# A minibinder interface with a MoaD/ThiS family protein

The target, a MoaD/ThiS family protein from Burkholderiales, had the sequence: MSLPNDPDDAPTSLSFTVTVNAQARTLPAASTLADLMALIGETSTATAPATATAVNGEFVPISRRAARTLREGDQVTCFQLIVGG

The starting design, a 63-residue minibinder, had the sequence: SSKKLSKKKLEIAVKFAQEFLEILKERGREEFYKKAEKKAEKLGLEDAEDIAEAAWEIAKELL

The two are predicted to dock like this:
Amino acid sequence: MSLPNDPDDAPTSLSFTVTVNAQARTLPAASTLADLMALIGETSTATAPATATAVNGEFVPISRRAARTLREGDQVTCFQLIVGG
Amino acid sequence: SSKKLSKKKLEIAVKFAQEFLEILKERGREEFYKKAEKKAEKLGLEDAEDIAEAAWEIAKELL
């Protein structure tokens, strides 16, 4: 089998699995929480939040989602923000 | 720094963030924290400080 096509280094894995509200989902290596939210169609932005997220029980604000790299076995929880009642 | 919270307690923190948002805007973090912590204590939650901290972090996102 051919090696992965990375500059200078082979990655540890080409993909990994996280859970999103207890449901398994496979992501490409180096995916961030922001990448996951985009993949599942979540539309929150820093100016129009609709969903709150936690990874392994720790809240991650929208502004930090792009910096939160996910790892094999991470448990992501999504919470719907209340909209107007 | 935030402590790990169960899903149920994170849901409570989200509700508190929204409930006390106007206090955060008008009176700042200390008053927000006192209100959130006091309500968590009234609900019998043993980690009221951690819930209030999470609520504050969520509320900042809503400003």

The site on the target comprised a loop from Asn56 to Pro61, the helical residue Ile62, a strand bearing Thr77 and Phe79, and the loop around Ile82. The binder met it with its N-terminal loop and its first and third helices. All structures and binding outcomes were computed, and none was measured. Each candidate was made from the best design so far, termed the working design, and every replacement was in the binder.

## The third helix and the N-terminal segment

The first candidate carried p.Glu57Phe in the third helix, where the glutamate had rested against target Phe59. The variant was predicted to bind less strongly than the working design. It could not be placed reliably on the target, so no contacts explained the loss, although a rigid ring may have fitted poorly where a flexible polar side chain had lain.

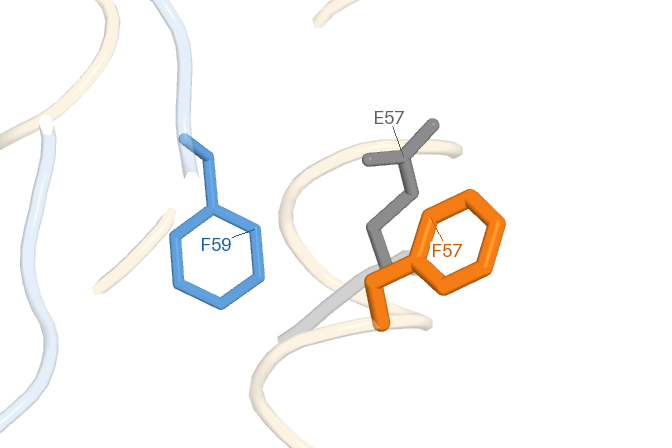
Binder replacement p.Glu57Phe beside target Phe59, with the old side chain in gray, the new one in orange and the target in blue. Here and below, any dashes link polar atoms that lie close in one sampled model; a bond that most other predictions lack is treated as absent in the text.

The next candidate combined p.Leu5Tyr, p.Leu10Glu and p.Glu61Asp. Leu5 had shared a backbone hydrogen bond with target Gly57, and Leu10 had touched target Gly57 and Phe79. Glu61 had lain against target Pro61 and Ile62, hydrogen bonding to the latter's backbone. Modelling suggested poorer binding and gave no dependable arrangement of the complex. A charge at the hydrophobic Leu10 contact was a plausible cause, but it was not isolated.

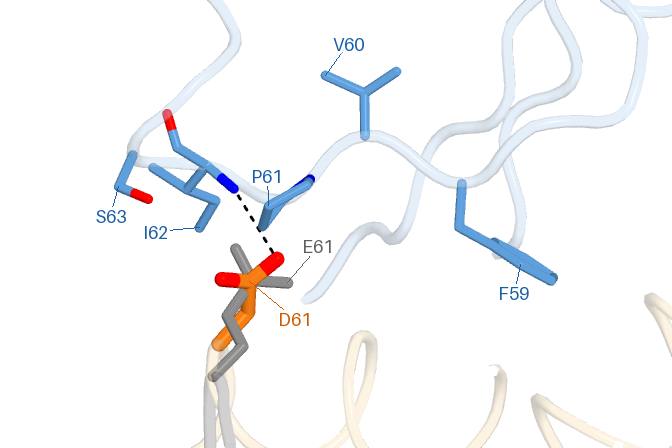
Replacement p.Glu61Asp with target residues Phe59 to Ser63.

Replacements p.Lys4Arg, p.Glu11Leu and p.Ile58Ser altered residues that had contacted, respectively, the target's Asn56 to Glu58 segment, Phe79 and Phe59. Relative to the working design, they sharply lowered predicted affinity. The binder's position was uncertain, but the small, polar serine may have removed useful hydrophobic cover from target Phe59.

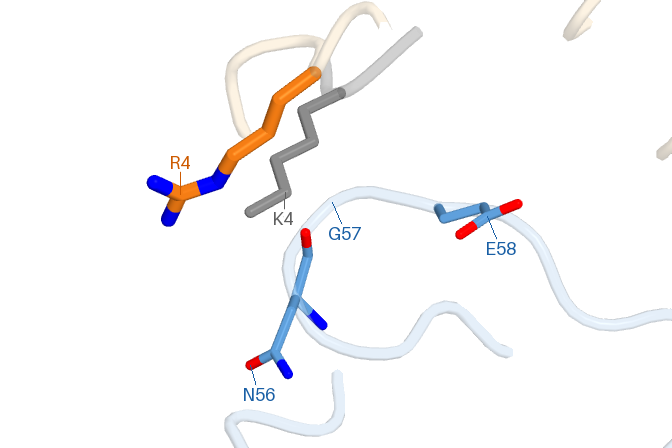
Replacement p.Lys4Arg with target Asn56, Gly57 and Glu58.

Near the end of the third helix, p.Leu62Pro changed a leucine that had leaned on target Pro49. This variant was expected to bind less strongly than the working design, and no clear binding mode emerged. Proline lacks the amide hydrogen needed for helical hydrogen bonding and may have distorted this turn.

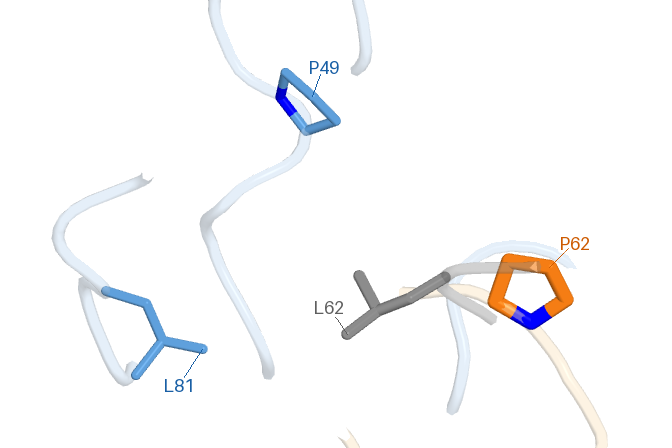
Replacement p.Leu62Pro with target Pro49 and Leu81.

The pair p.Glu11Asp and p.Glu61Lys changed one glutamate lying on target Phe79 and another bonded to the backbone of target Ile62. The calculation suggested much poorer binding, without a trustworthy geometry. A carboxylate can accept a hydrogen bond from a backbone amide whereas a lysine side chain cannot, which offered one possible explanation.

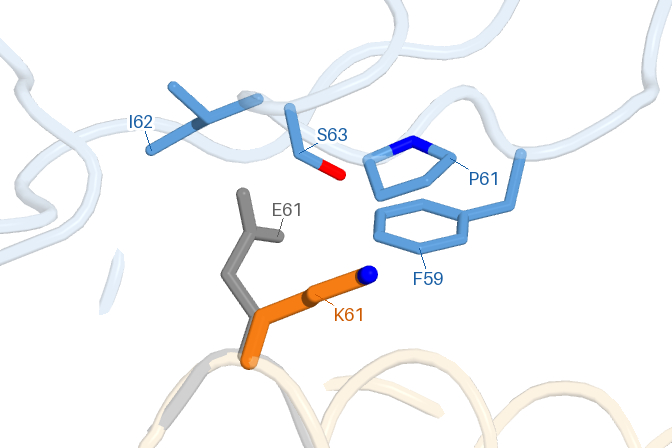
Replacement p.Glu61Lys, overlaid on the working design's pose, with target Phe59, Pro61, Ile62 and Ser63.

Another candidate joined p.Ser2Asn, p.Leu5Tyr and p.Glu61Met. Ser2 had only grazed target Glu58, while Leu5 and Glu61 had hydrogen bonded to target Gly57 and Ile62, respectively. Computed affinity fell far below that of the working design, and the new contacts could not be assigned. Loss of the carboxylate at binder position 61 was again a possible contributor, as was the tyrosine.

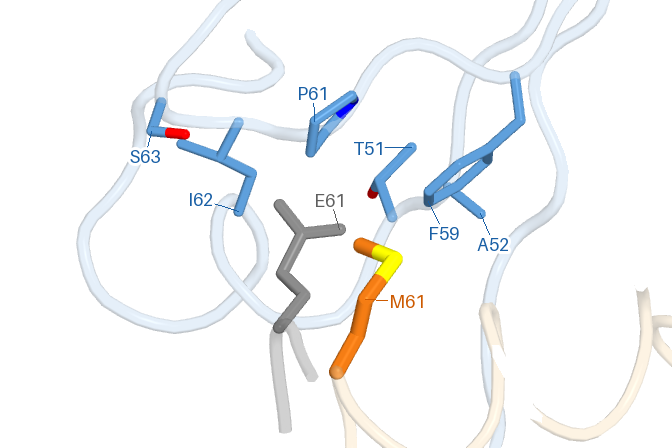
Replacement p.Glu61Met with target Thr51, Ala52, Phe59, Pro61, Ile62 and Ser63.

## The first helix against the target strand

Replacements p.Leu10Ser, p.Val14Leu and p.Gln18Met ran along one face of the first helix. Leu10 and Val14 had both covered target Phe79, and Gln18 had hydrogen bonded to the backbone of target Ile82. The variant was predicted to bind far less strongly than the working design and had no well-defined placement. Disturbed packing around the aromatic ring and loss of the glutamine amide could each have contributed.

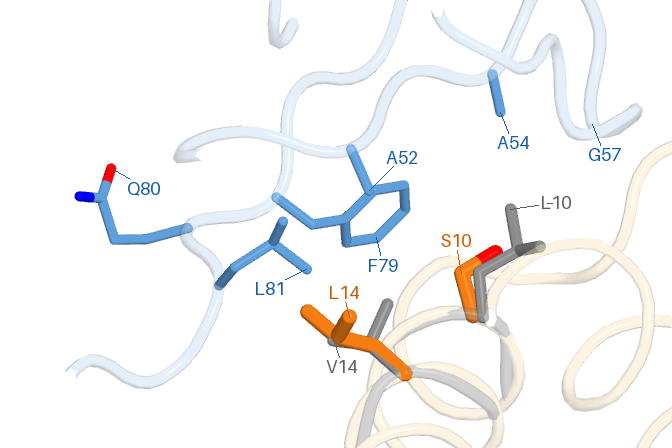
Replacements p.Val14Leu and p.Leu10Ser, overlaid on the working design's pose, with target Ala54, Gly57, Phe79 and Leu81.

The same helix then received p.Leu10Thr, p.Gln18Glu and p.Glu19Arg. Leu10 had touched target Gly57 and Phe79, and Gln18 target Ile82, whereas Glu19 had no consistent partner. Modelling pointed to much poorer binding and left the interface unresolved. Like the earlier candidates altered at position 10, this one made that residue more polar, hinting at a need for leucine's hydrophobic bulk.

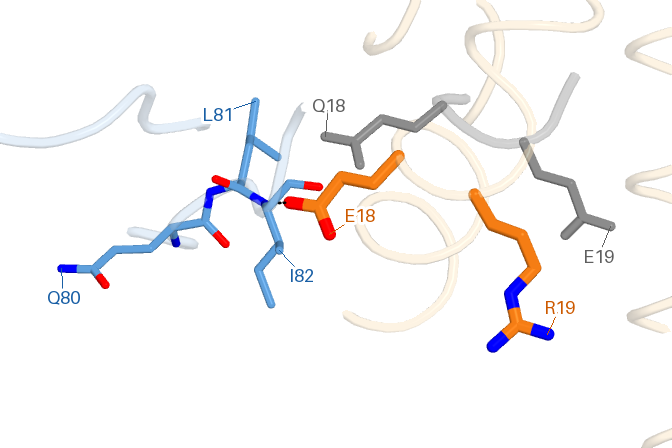
Replacements p.Gln18Glu and p.Glu19Arg with target Gln80, Leu81 and Ile82.

## Hydrogen bonds to the target backbone

In the N-terminal loop, p.Leu5Phe changed the residue whose backbone paired with target Gly57. Predicted affinity stayed near baseline, and the replacement was not retained. The hydrogen bond persisted, and binder Leu10 additionally reached target Ala54. A bond between main-chain atoms probably depended little on which of these hydrophobic side chains was present.

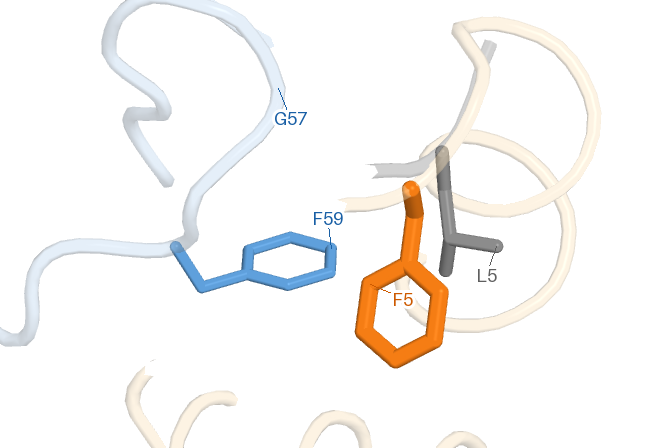
Replacement p.Leu5Phe with target Gly57 and Phe59.

The combination of p.Lys4Gln, p.Glu57Asp and p.Glu61Lys affected contacts with the target's Asn56 to Glu58 segment, its Phe59, and its Pro61 and Ile62, respectively. Modelled binding was far weaker than for the working design, with no credible docking. Lysine at binder position 61 may again have forfeited the bond to the target backbone, although the other replacements could not be excluded.

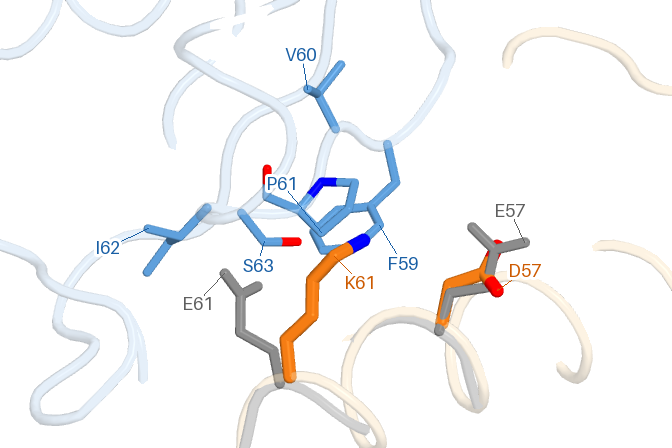
Replacements p.Glu61Lys and p.Glu57Asp, overlaid on the working design's pose, with target residues Phe59 to Ser63.

The single replacement p.Gln18Arg removed the glutamine that had touched and hydrogen bonded to target Ile82. The calculation suggested essentially unchanged binding, so the working design was kept. Arginine bonded instead to the backbone of target Leu81 and lay against target Leu81 and Val83, while binder Val14 also met Leu81. The new interactions apparently offset those lost.

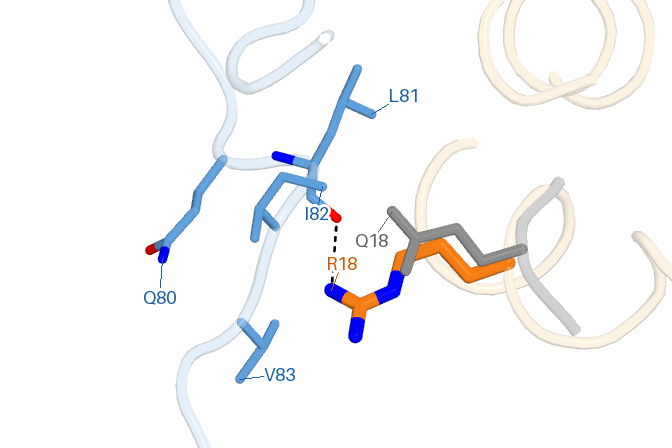
Replacement p.Gln18Arg with target residues Gln80 to Val83.

Replacements p.Lys4Asp and p.Glu61Asp changed the lysine alongside target Asn56 to Glu58 and the glutamate at target Pro61 and Ile62. Together they lowered predicted affinity relative to the working design. No reliable complex was obtained, but reversing the charge of binder residue 4 beside target Glu58 could have introduced repulsion.

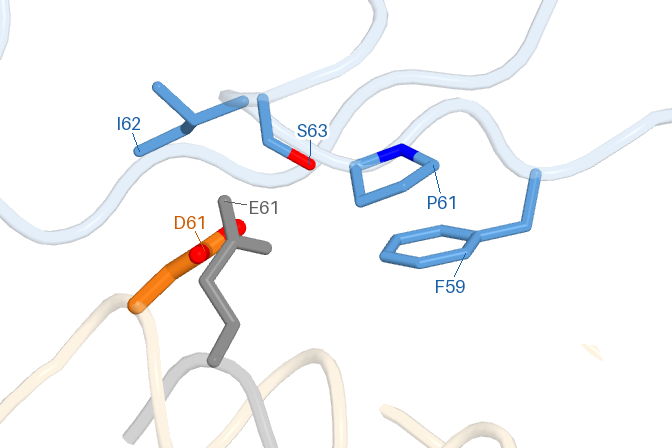
Replacement p.Glu61Asp with target Phe59, Pro61, Ile62 and Ser63.

## The interface rim and the helices around target Phe59 and Phe79

The next candidate paired p.Lys3Pro, at a loop residue that had brushed target Gly57, with p.Tyr33Ile, at a second-helix residue lacking persistent target contact. Modelling suggested better binding, and this became the working design. Pro3 only skimmed target Gly57 and Glu58, and Ile33 still had no regular partner, but binder Glu61 gained contact with target Phe59. Direct contacts did not account for the gain; a stiffer loop or altered packing within the binder might have.

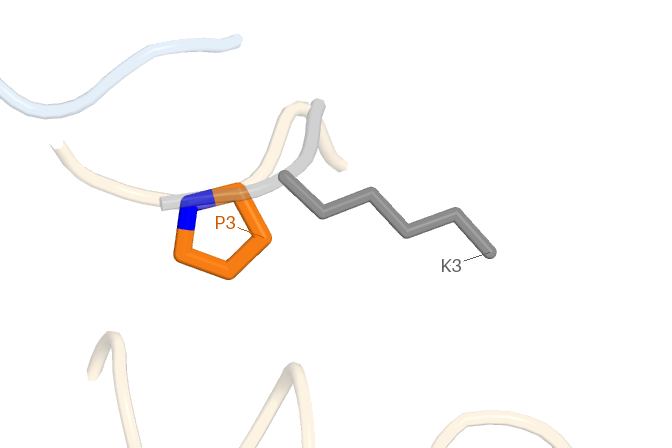
Replacement p.Lys3Pro, with no target residue near enough to be drawn.

In the third helix, p.Ala54Val enlarged a binder residue that had made no lasting contact with the target. Against the new baseline, it raised predicted affinity greatly and was carried forward. Val54 now pressed against target Phe59, and binder Leu10 reached the target's own Ala54. The added methyl groups probably filled space beside the aromatic ring and may have improved the seating of both helices.

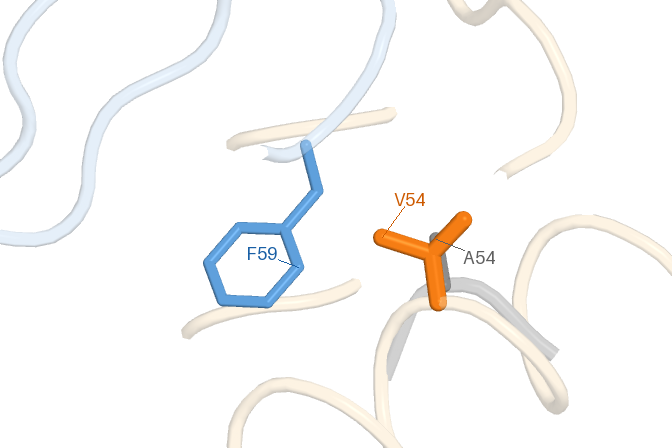
Binder replacement p.Ala54Val beside target Phe59.

Replacements p.Pro3Lys, p.Glu57Lys and p.Glu61Lys followed. Pro3 had lightly touched target Gly57 and Glu58, both glutamates had contacted target Phe59, and Glu61 had also engaged target Pro61 and Ile62. The variant was expected to bind far less strongly than the working design, and its orientation was indeterminate. Reversing both charges on the third helix was a plausible cause, confounded by removal of the proline.

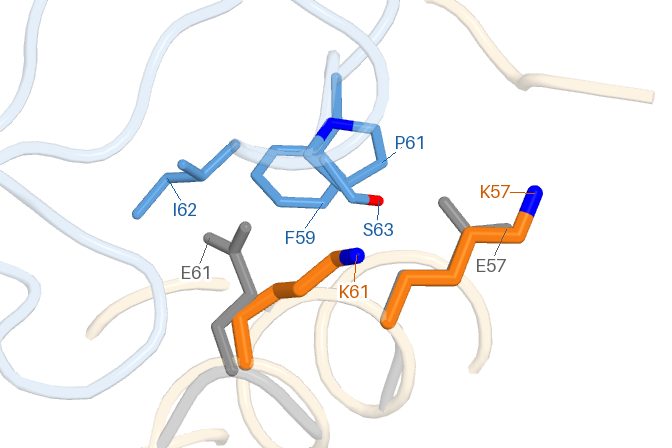
Replacements p.Glu61Lys and p.Glu57Lys, overlaid on the working design's pose, with target Phe59, Pro61, Ile62 and Ser63.

The same glutamates next to target Phe59 were then changed by p.Glu57Phe and p.Glu61Leu. The prediction indicated much poorer binding and supplied no dependable contacts. Phenylalanine had already been unfavorable alone, and a leucine side chain could not hydrogen bond to target Ile62, so these positions seemed to need more than hydrophobic surface.

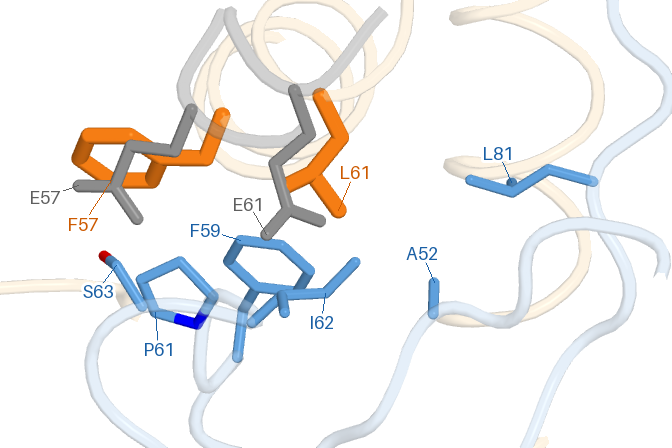
Replacements p.Glu61Leu and p.Glu57Phe with target Ala52, Phe59, Pro61, Ile62, Ser63 and Leu81.

Tested alone, p.Glu61Asp shortened the side chain that had touched target Phe59, Pro61 and Ile62. Computed affinity remained about level, and the working design stood. Aspartate lost the Phe59 contact but kept the others, including the hydrogen bond, while binder Leu62 gained target Leu81. The carboxylate thus appeared to matter more than its reach. Earlier losses involving this replacement may have arisen from its companions, although the background had since changed.

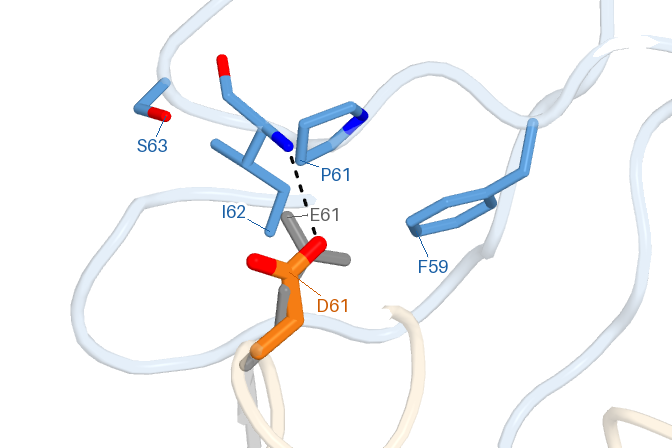
Replacement p.Glu61Asp beside target Phe59, Pro61, Ile62 and Ser63.

A further candidate combined p.Glu11Phe, p.Gln18Glu and p.Glu61Asp, at residues that had contacted, respectively, the target's Phe79, its Ile82, and its Phe59, Pro61 and Ile62. Modelling suggested better binding, and all three were adopted. Phe11 lay on target Phe79, Glu18 touched target Leu81 and bonded to the Ile82 backbone, and Asp61 kept the bond to target Ile62. Binder Val14 gained target Leu81, and binder Leu62 gained target Leu81 and Val83. Since aspartate alone had been neutral, aromatic packing at position 11 or the new carboxylate at position 18 probably helped, but their effects were not separated.

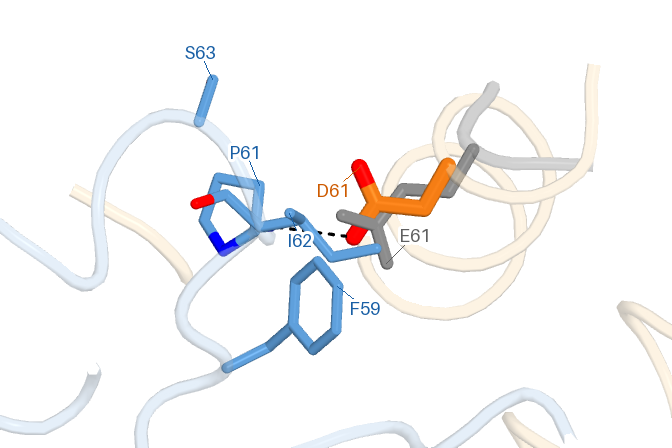
Replacement p.Glu61Asp in the combined variant, with target Phe59, Pro61, Ile62 and Ser63.

## The assembled interface

That candidate was the best overall and was predicted to bind far more strongly than the starting design, through a confidently modelled interface. It carried p.Lys3Pro, p.Glu11Phe, p.Gln18Glu, p.Tyr33Ile, p.Ala54Val and p.Glu61Asp.

Its sequence was: SSPKLSKKKLFIAVKFAEEFLEILKERGREEFIKKAEKKAEKLGLEDAEDIAEVAWEIAKDLL

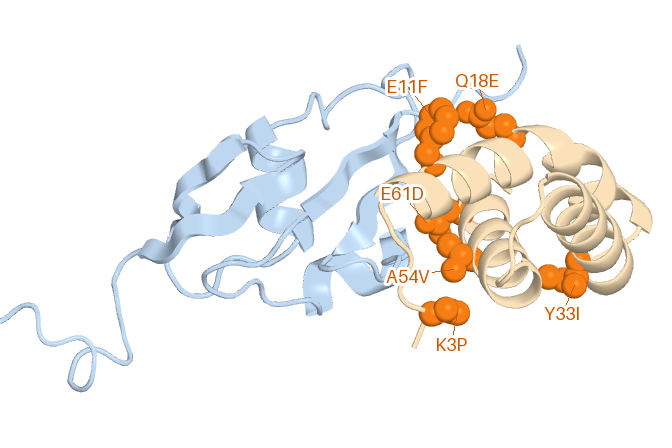
The final complex, with the target in pale blue, the binder in pale orange and side chains differing from the start as orange spheres.

The predictions favored hydrophobic cover for two target phenylalanines. Target Phe79 was met by binder Leu10, Phe11 and Val14, and target Phe59 by binder Ile58 alongside Glu57. Valine at binder position 54 gave the only gain traceable to a single replacement, although its contact with Phe59 was not among those seen in the final model. Binder Val14 and Leu62 extended the nonpolar interface to target Leu81, and Pro3 and Ile33 were supported only as a pair.

The predictions also favored hydrogen bonds to the target backbone: from the main chain of binder residue 5 to Gly57, from a polar residue at position 18 to Leu81 or Ile82, and from glutamate or aspartate at position 61 to Ile62. They disfavored phenylalanine at binder position 57 and proline at position 62. On the weaker evidence of combined replacements, they also argued against polar residues at positions 10 and 58, loss of Lys4, and basic or hydrophobic residues at position 61.